# A helical minibinder against a Priestia DNA repair polymerase

The starting design is a 63-residue helical minibinder that cannot be placed on its target with any confidence. That target is a nucleotidyltransferase/DNA polymerase involved in DNA repair, from Priestia, possibly a single domain of it.

Target sequence: MDYGELPNRVIICIDMKSFFASVSSVIRGLDPIKTRLAVVGDIKRSGSVVLAATPLLKKEGIKTGSRLFDVPKRKDIHVVNPSMERYIKASNYISSLVLQYVAPEDFHAYSIDELFIDATASLHLFAETPEELAHKIIHEIYRKTRLTATAGIGPNLLLAKVSLDHEAKNSPTGLAYWRYSL

Starting design: PLVSPDMPDEENLERAMKFLMFEQKNGATKEQLLDAFKYLKENGLKSDVADYLLDFFEKYFGF

Folding the sequences together gives this model.
Amino acid sequence: MDYGELPNRVIICIDMKSFFASVSSVIRGLDPIKTRLAVVGDIKRSGSVVLAATPLLKKEGIKTGSRLFDVPKRKDIHVVNPSMERYIKASNYISSLVLQYVAPEDFHAYSIDELFIDATASLHLFAETPEELAHKIIHEIYRKTRLTATAGIGPNLLLAKVSLDHEAKNSPTGLAYWRYSL
Amino acid sequence: PLVSPDMPDEENLERAMKFLMFEQKNGATKEQLLDAFKYLKENGLKSDVADYLLDFFEKYFGF
Repeated sequence: MDYGELPNRVIICIDMKSFFASVSSVIRGLDPIKTRLAVVGDIKRSGSVVLAATPLLKKEGIKTGSRLFDVPKRKDIHVVNPSMERYIKASNYISSLVLQYVAPEDFHAYSIDELFIDATASLHLFAETPEELAHKIIHEIYRKTRLTATAGIGPNLLLAKVSLDHEAKNSPTGLAYWRYSL
Repeated sequence: PLVSPDMPDEENLERAMKFLMFEQKNGATKEQLLDAFKYLKENGLKSDVADYLLDFFEKYFGF
């Protein structure tokens, strides 16, 4: 089968940056981009596992799977218990925002912090280009929640996912998109 | 695959947590979550990591 003979779709993949740590930052009135915050399973147990960390803390080598005893004890580092119900509520709310732009059959979530949409049929209602639509969606999420996301745009799910992975690598703070170009 | 014995434990933990949170978000019953833990064990999640996650989910979701 020749790629030049297949209809191209407008697929947008969206990923939330460091989701648990970002939600835990925002609910405390903190900016996830400027804050060092680790979510651990239980702050009372030094062997507890880090479940998520903000980008600045990841840059210092603290990531999912690190142990609490490896997190430096510094006044600029927040270590918190999980807010599991708040993570679920945030995920549900973000889905409801994205569902304003596509029919339900064109919306697909496959994790608590990652989803994709097929915007082929709905794009013209909201934007002139796929890039404009992706920008509109991730900025509405940010405006409504203060949570940052990245987007990948492509003619199919695989290429949109490749674009998303490229953008995640090259924009650690979010609020950016990348489109696969042939 | 979701988890694999060939992946670092940290990556398997993160993937398993996200999967279980997604199932909880979608209203999984206790029996469905226990089946998900069994699936994860059968597909490469180490038993001590799975037991940790089960204790964690019982603590925060009350089952």

All structures here are computational predictions, and each outcome is calculated from the modelled interface, not measured. Substitutions are always in the binder, and each mutant is compared with the parent, the best design up to that point.

## Helices 1 and 3

K25R, in helix 1, scores below the starting design. Arginine keeps the positive charge in a larger group, but neither design has a reliable placement, so no contacts explain the difference.

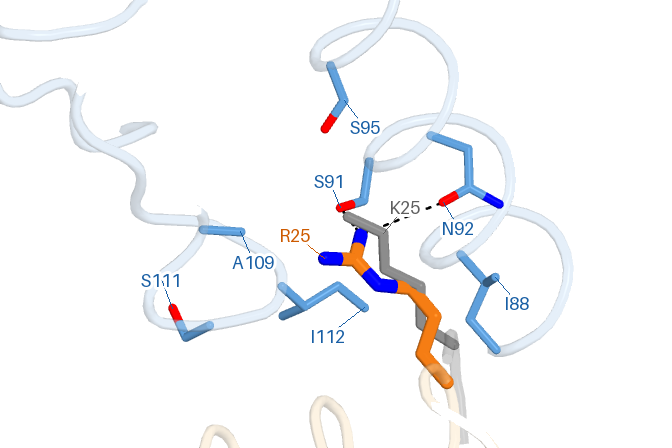
K25R near target Ile88, Ser91 and Ile112, with the old side chain gray, the new one orange and target residues blue. Here and below, any dashes link polar atoms that lie close in one sampled model; some don't hold up in repeat predictions, and the text doesn't count them.

F22T+Y52F+F56R is predicted to diminish binding. It replaces two phenylalanines, one in each helix, with polar residues and removes a hydroxyl from helix 3. The pose stays uncertain, and the three effects cannot be separated.

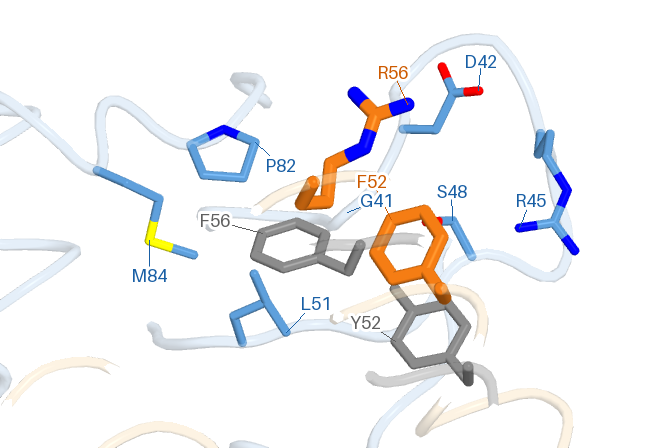
F56R and Y52F with target Gly41, Arg45, Ser48 and Met84.

F56I brings a large predicted gain and becomes the parent. The binder now takes a defined position, with Ile56 of helix 3 resting against target Gly41, Leu51 and Met84. A compact, branched hydrocarbon probably fits this nonpolar patch more easily than a broad aromatic ring.

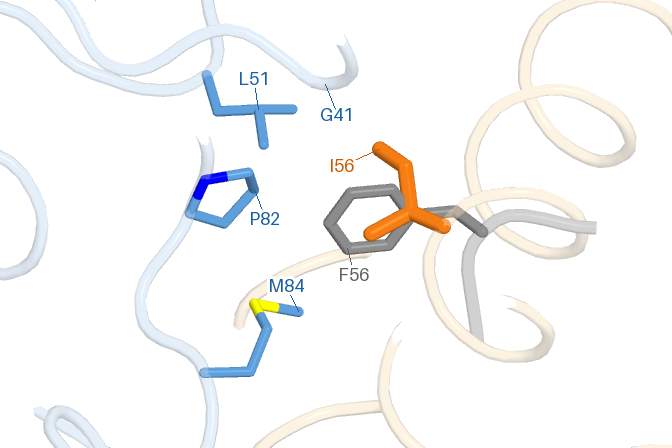
F56I with target Gly41, Leu51, Pro82 and Met84.

## The hydrophobic face around target Met84 and Ile112

M21L scores far below the parent. Binder Met21, in helix 1, lies among target Phe20, Met84, Tyr87, Ile88 and Ile112, whereas the leucine mutant has no dependable pose. Both residues are hydrophobic, so the difficulty may be how a branched side chain fits in this particular parent.

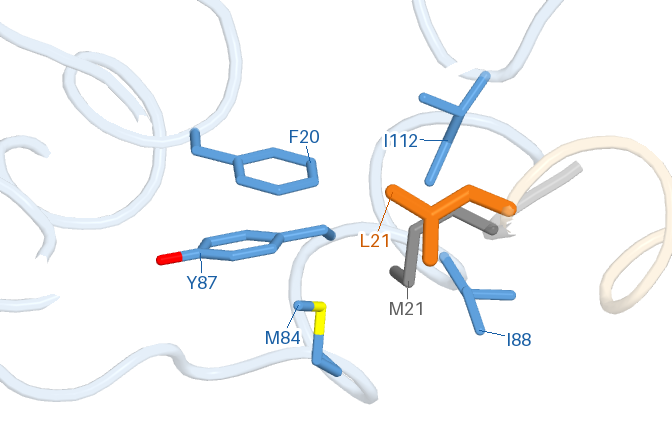
M21L with target Phe20, Met84, Tyr87, Ile88 and Ile112.

E10Y+F22Y+L53R causes a large predicted loss. In the parent, Phe22 covers the target strand from Ala109 to Ser111, Glu10 grazes target Thr64 and Gly65, and Leu53 grazes target Leu51. The mutant's placement is uncertain. Burying a new hydroxyl or charge could be costly, but no substitution is tested alone.

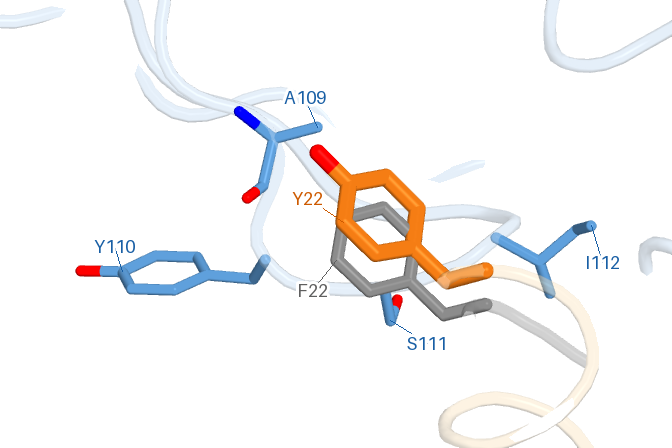
F22Y, laid onto the parent's pose, with target Ala109, Tyr110, Ser111 and Ile112.

E10S+F22H+F61L is predicted to diminish binding sharply. Besides shortening Glu10, it puts a more polar ring at position 22 and shrinks binder Phe61, which meets target Met84 and Ile88. The defined pose disappears, perhaps through reduced hydrophobic cover at either aromatic site.

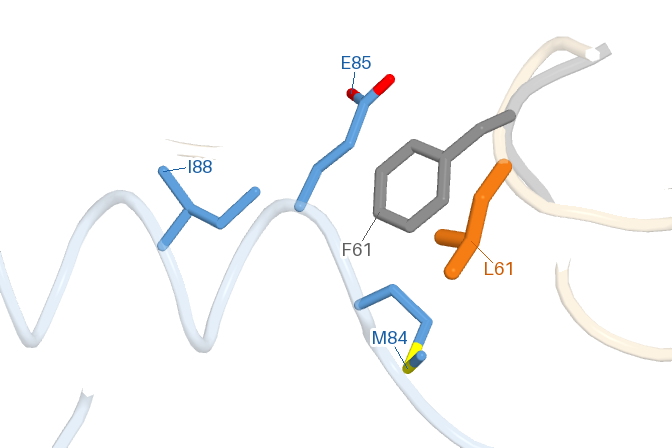
F61L, laid onto the parent's pose, with target Met84, Glu85 and Ile88.

With M17F, the design scores far below the parent. Binder Met17 fits against target Phe20, Leu51 and Met84, and the mutant cannot be reliably positioned. A rigid ring may be too bulky for space that a flexible methionine can fill.

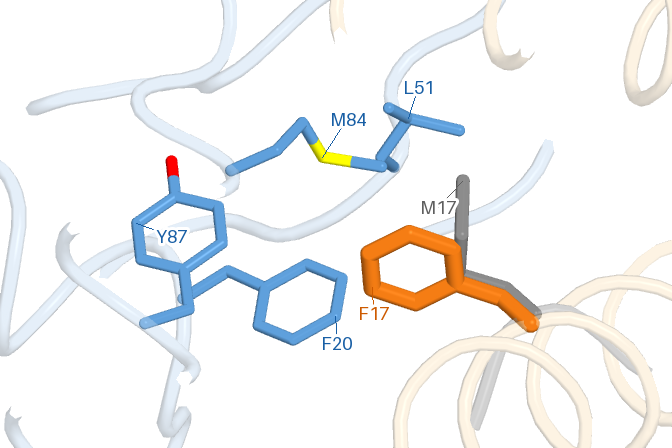
M17F, laid onto the parent's pose, with target Phe20, Leu51, Met84 and Tyr87.

A large predicted loss follows E14V+Y60R+F61M. Binder Glu14 only brushes target Thr64, but Tyr60 lies against target Pro82 and Met84, next to Phe61. Removing both rings from this nonpolar surface plausibly explains why the pose dissolves, though the valine may contribute.

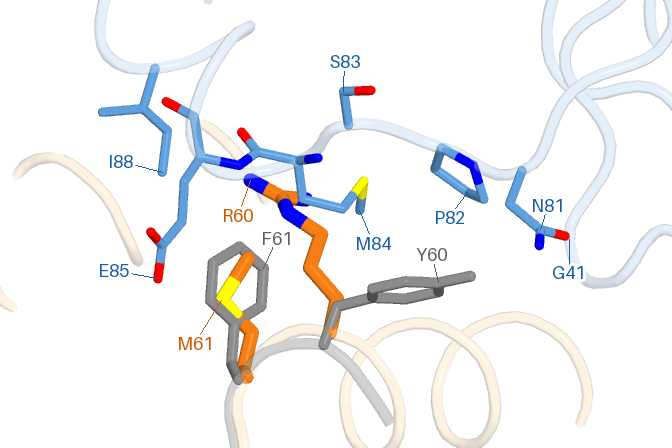
Y60R and F61M, laid onto the parent's pose, with target Pro82, Met84 and Ile88.

F19V is predicted to diminish binding. Binder Phe19 has no consistent target contact, and valine only skims target Tyr110. Binder Lys18 gains a backbone-to-backbone hydrogen bond with target Ile112, which Phe22 now also touches, while Gln24 leaves target Ile88 and Tyr52 stops packing against target Gly41. The effect seems indirect, perhaps a shift in how the helices sit.

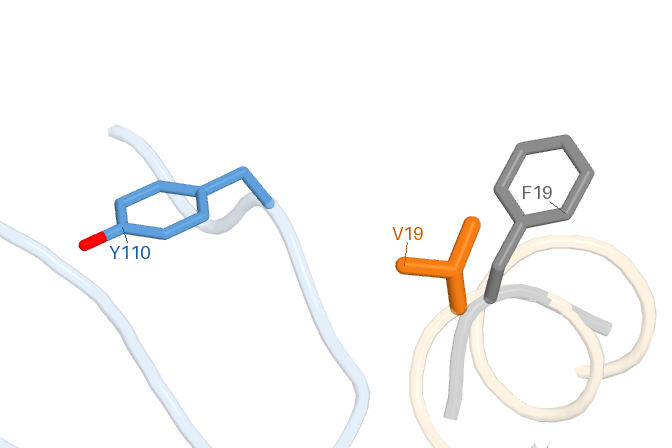
F19V with target Tyr110.

L53I scores far below the parent. Binder Leu53 has only a glancing contact with target Leu51, yet its isomer leaves the pose undefined. That contact hardly explains the result; branching nearer the backbone may disturb the binder's own core.

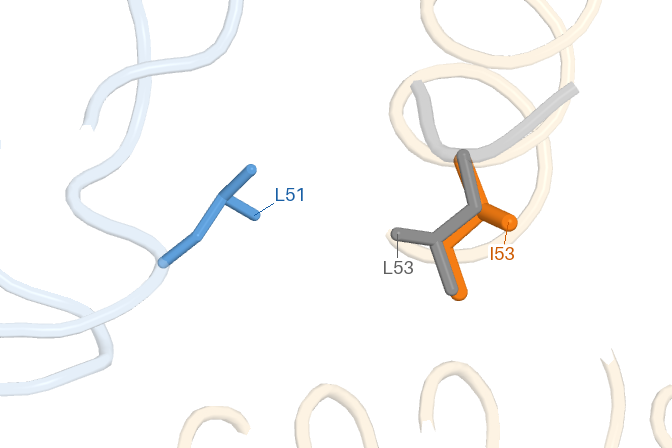
L53I, laid onto the parent's pose, with target Leu51.

## Helix 3, from the target's Arg45 loop to Pro82

Y52E is predicted to boost binding greatly and is carried forward alongside F56I. Binder Tyr52 lies against target Gly41, Val49 and Leu51, hydrogen bonding to Ser48 and the backbones of Gly41 and Val49. Glutamate keeps the bonds to Ser48 and Val49 and adds a salt bridge to target Arg45. Binder Asp48 also pairs with target Arg67. Negative charge appears to suit this arginine-bearing edge better than a ring does.

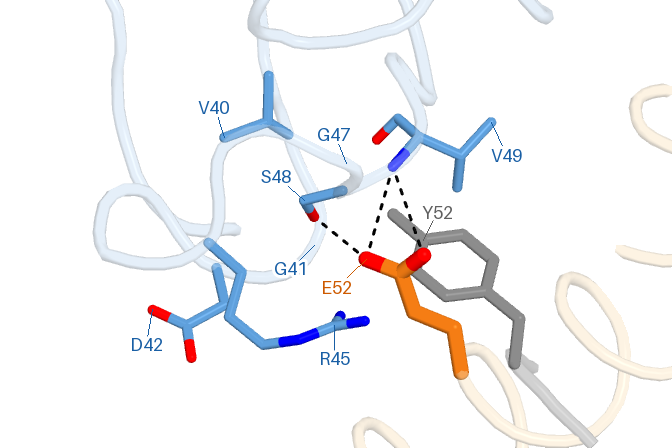
Y52E with target Gly41, Arg45, Ser48 and Val49.

M21L+V49M+Y60F scores above the parent and replaces it. Binder Leu21 touches the same five target residues as methionine did. Met49 lightly reaches target Val49 and Gly65 as well as Arg67, and Phe60 adds target Ser83 to Pro82 and Met84. Elsewhere, binder Leu13 meets target Val49 and Glu52 meets target Gly41, although Phe57 leaves target Met84 and Lys46 approaches the like-charged target Arg67.

No single substitution can take the credit. M21L was a large predicted loss on its own in an earlier parent, so either its effect depends on context or its partners outweigh it.

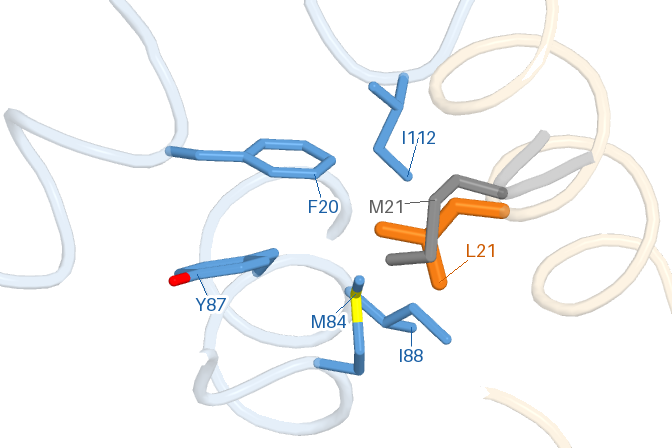
M21L with target Phe20, Met84, Tyr87, Ile88 and Ile112.

I56R produces a large predicted loss. Arginine retains isoleucine's contacts with target Gly41, Pro82 and Met84, and even hydrogen bonds to the Gly41 backbone. Helix 1 contacts rearrange: Glu10 reaches target Lys63 and Thr64, Leu13 trades target Val49 for Leu51, and Phe22 leaves target Ile112. The bond probably cannot repay placing a long, charged side chain in a patch that also disfavors bulky phenylalanine.

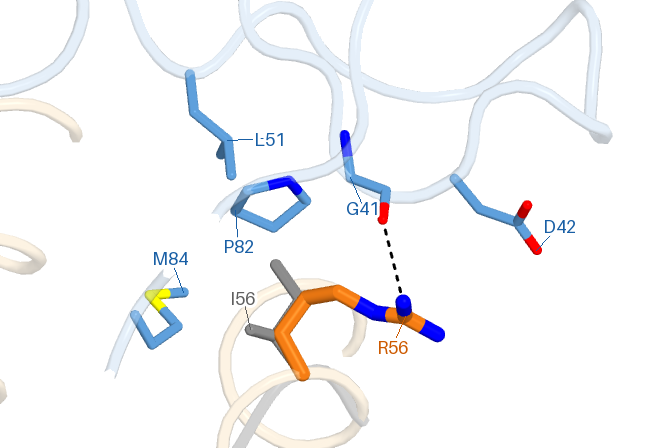
I56R with target Gly41, Pro82 and Met84.

L13V+F60L+F61Y scores far below the parent. Binder Val13 keeps target Thr64 but loses Val49, Leu60 keeps only target Met84, and Tyr61 merely skims target Met84, Glu85 and Ile88. Packing thins at all three sites, which probably outweighs the contacts binder Glu10 and Met17 gain.

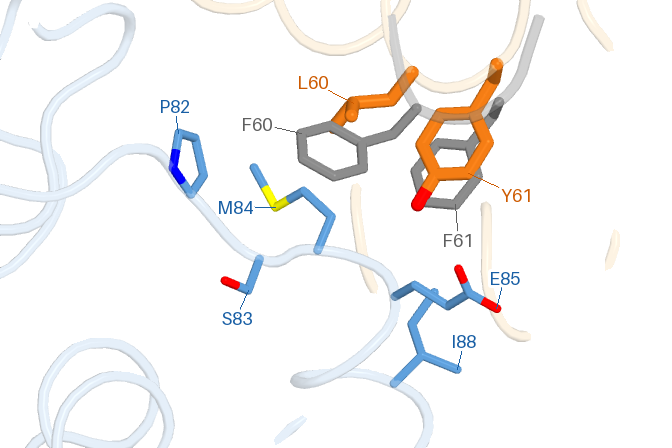
F60L and F61Y with target Pro82, Ser83, Met84 and Ile88.

E52T is predicted to diminish binding severely. Threonine makes only faint contact with target Gly41 and Val49, giving up the Arg45 salt bridge and both hydrogen bonds. It is presumably too short, as well as uncharged, to engage this loop.

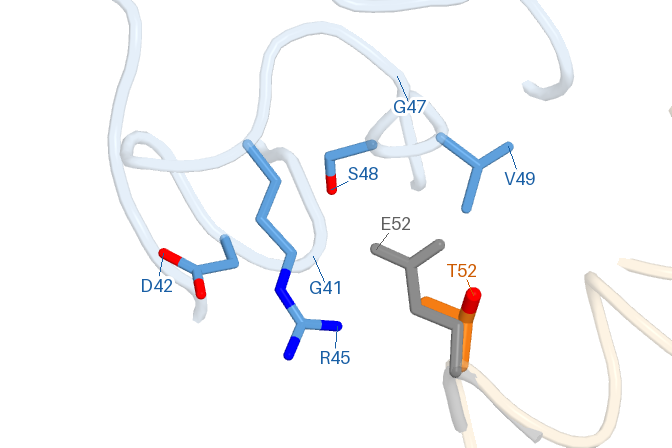
E52T with target Gly41, Arg45, Ser48 and Val49.

For K25L+M49I+E52N, the predicted loss is large. Binder Leu25 still contacts target Ile88 and Ile112 but lacks lysine's hydrogen bond to Ser91. Ile49 grazes only target Arg67, and Asn52 retains only packing against target Val49. Binder Asp55 takes up a salt bridge with target Arg45, evidently without compensating. Losing the glutamate's network is a likely contributor, given E52T.

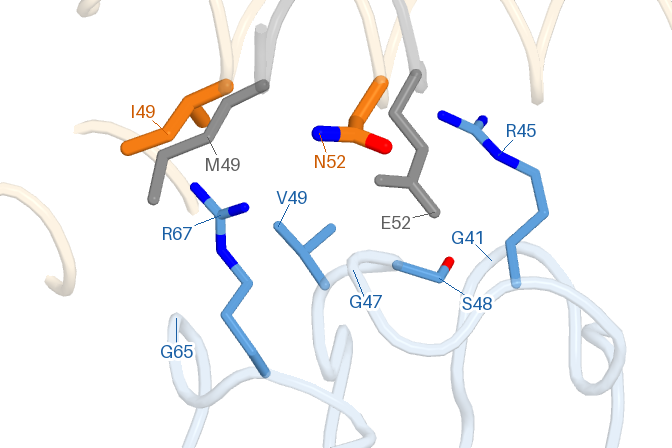
E52N and M49I with target Arg45, Ser48, Val49 and Arg67.

## Helix 1 beside the target's Thr64 loop

E10D leaves predicted binding essentially unchanged, and the parent is kept. Binder Glu10 brushes target Thr64 and Gly65, whereas aspartate forms a salt bridge with target Lys63. Such a peripheral pair may gain little over interacting with water.

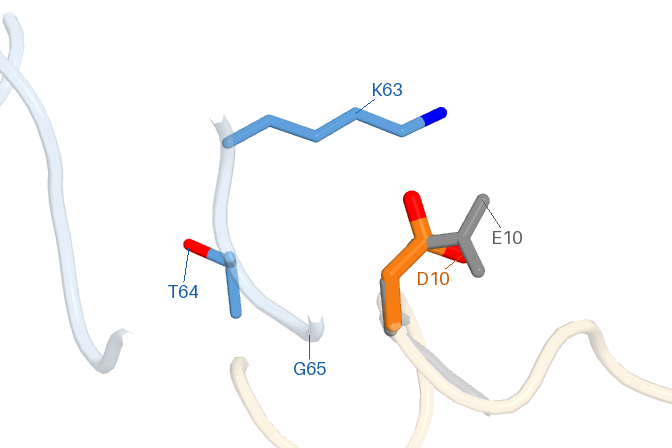
E10D with target Lys63, Thr64 and Gly65.

## What the target asks of a binder

The best design carries M21L+V49M+Y52E+I56's originating change, F56I+Y60F, that is, five substitutions in all. It scores far above the start and has a confidently predicted interface.

Final design: PLVSPDMPDEENLERAMKFLLFEQKNGATKEQLLDAFKYLKENGLKSDMADELLDIFEKFFGF

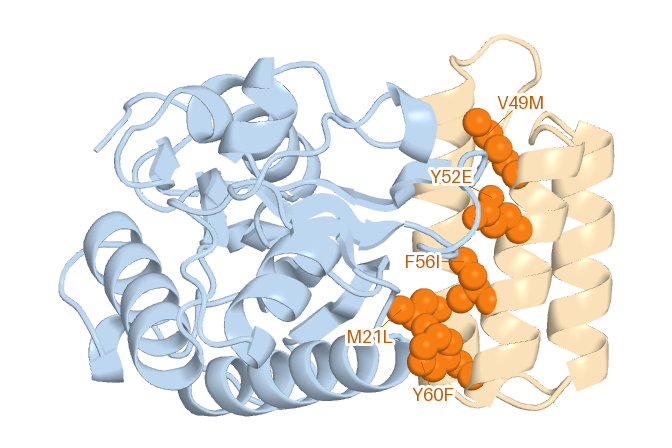
The final complex, with the target pale blue, the binder pale orange and side chains differing from the start as orange spheres.

The predictions favor close-fitting hydrophobic residues across target Phe20, Leu51, Pro82, Met84, Ile88 and Ile112. In the binder, that means a compact isoleucine at 56, a flexible methionine at 17, and leucine or methionine at 21, depending on context. Leu13 and the phenylalanines at 22, 60 and 61 extend this surface, although their evidence comes from combined mutants.

Around that surface, the predictions favor specific polar partners. The clearest is binder Glu52, long enough and suitably charged to engage target Arg45, Ser48 and the Val49 backbone. Binder Asp48 and Lys18 pair with target Arg67 and Asp113 respectively, and Lys25 hydrogen bonds to target Ser91.

The models argue against rings at binder positions 17 and 56, arginine at 56, and short neutral residues at 52. They also discourage altering binder Phe19 and Leu53, which matter despite having little direct contact with the target.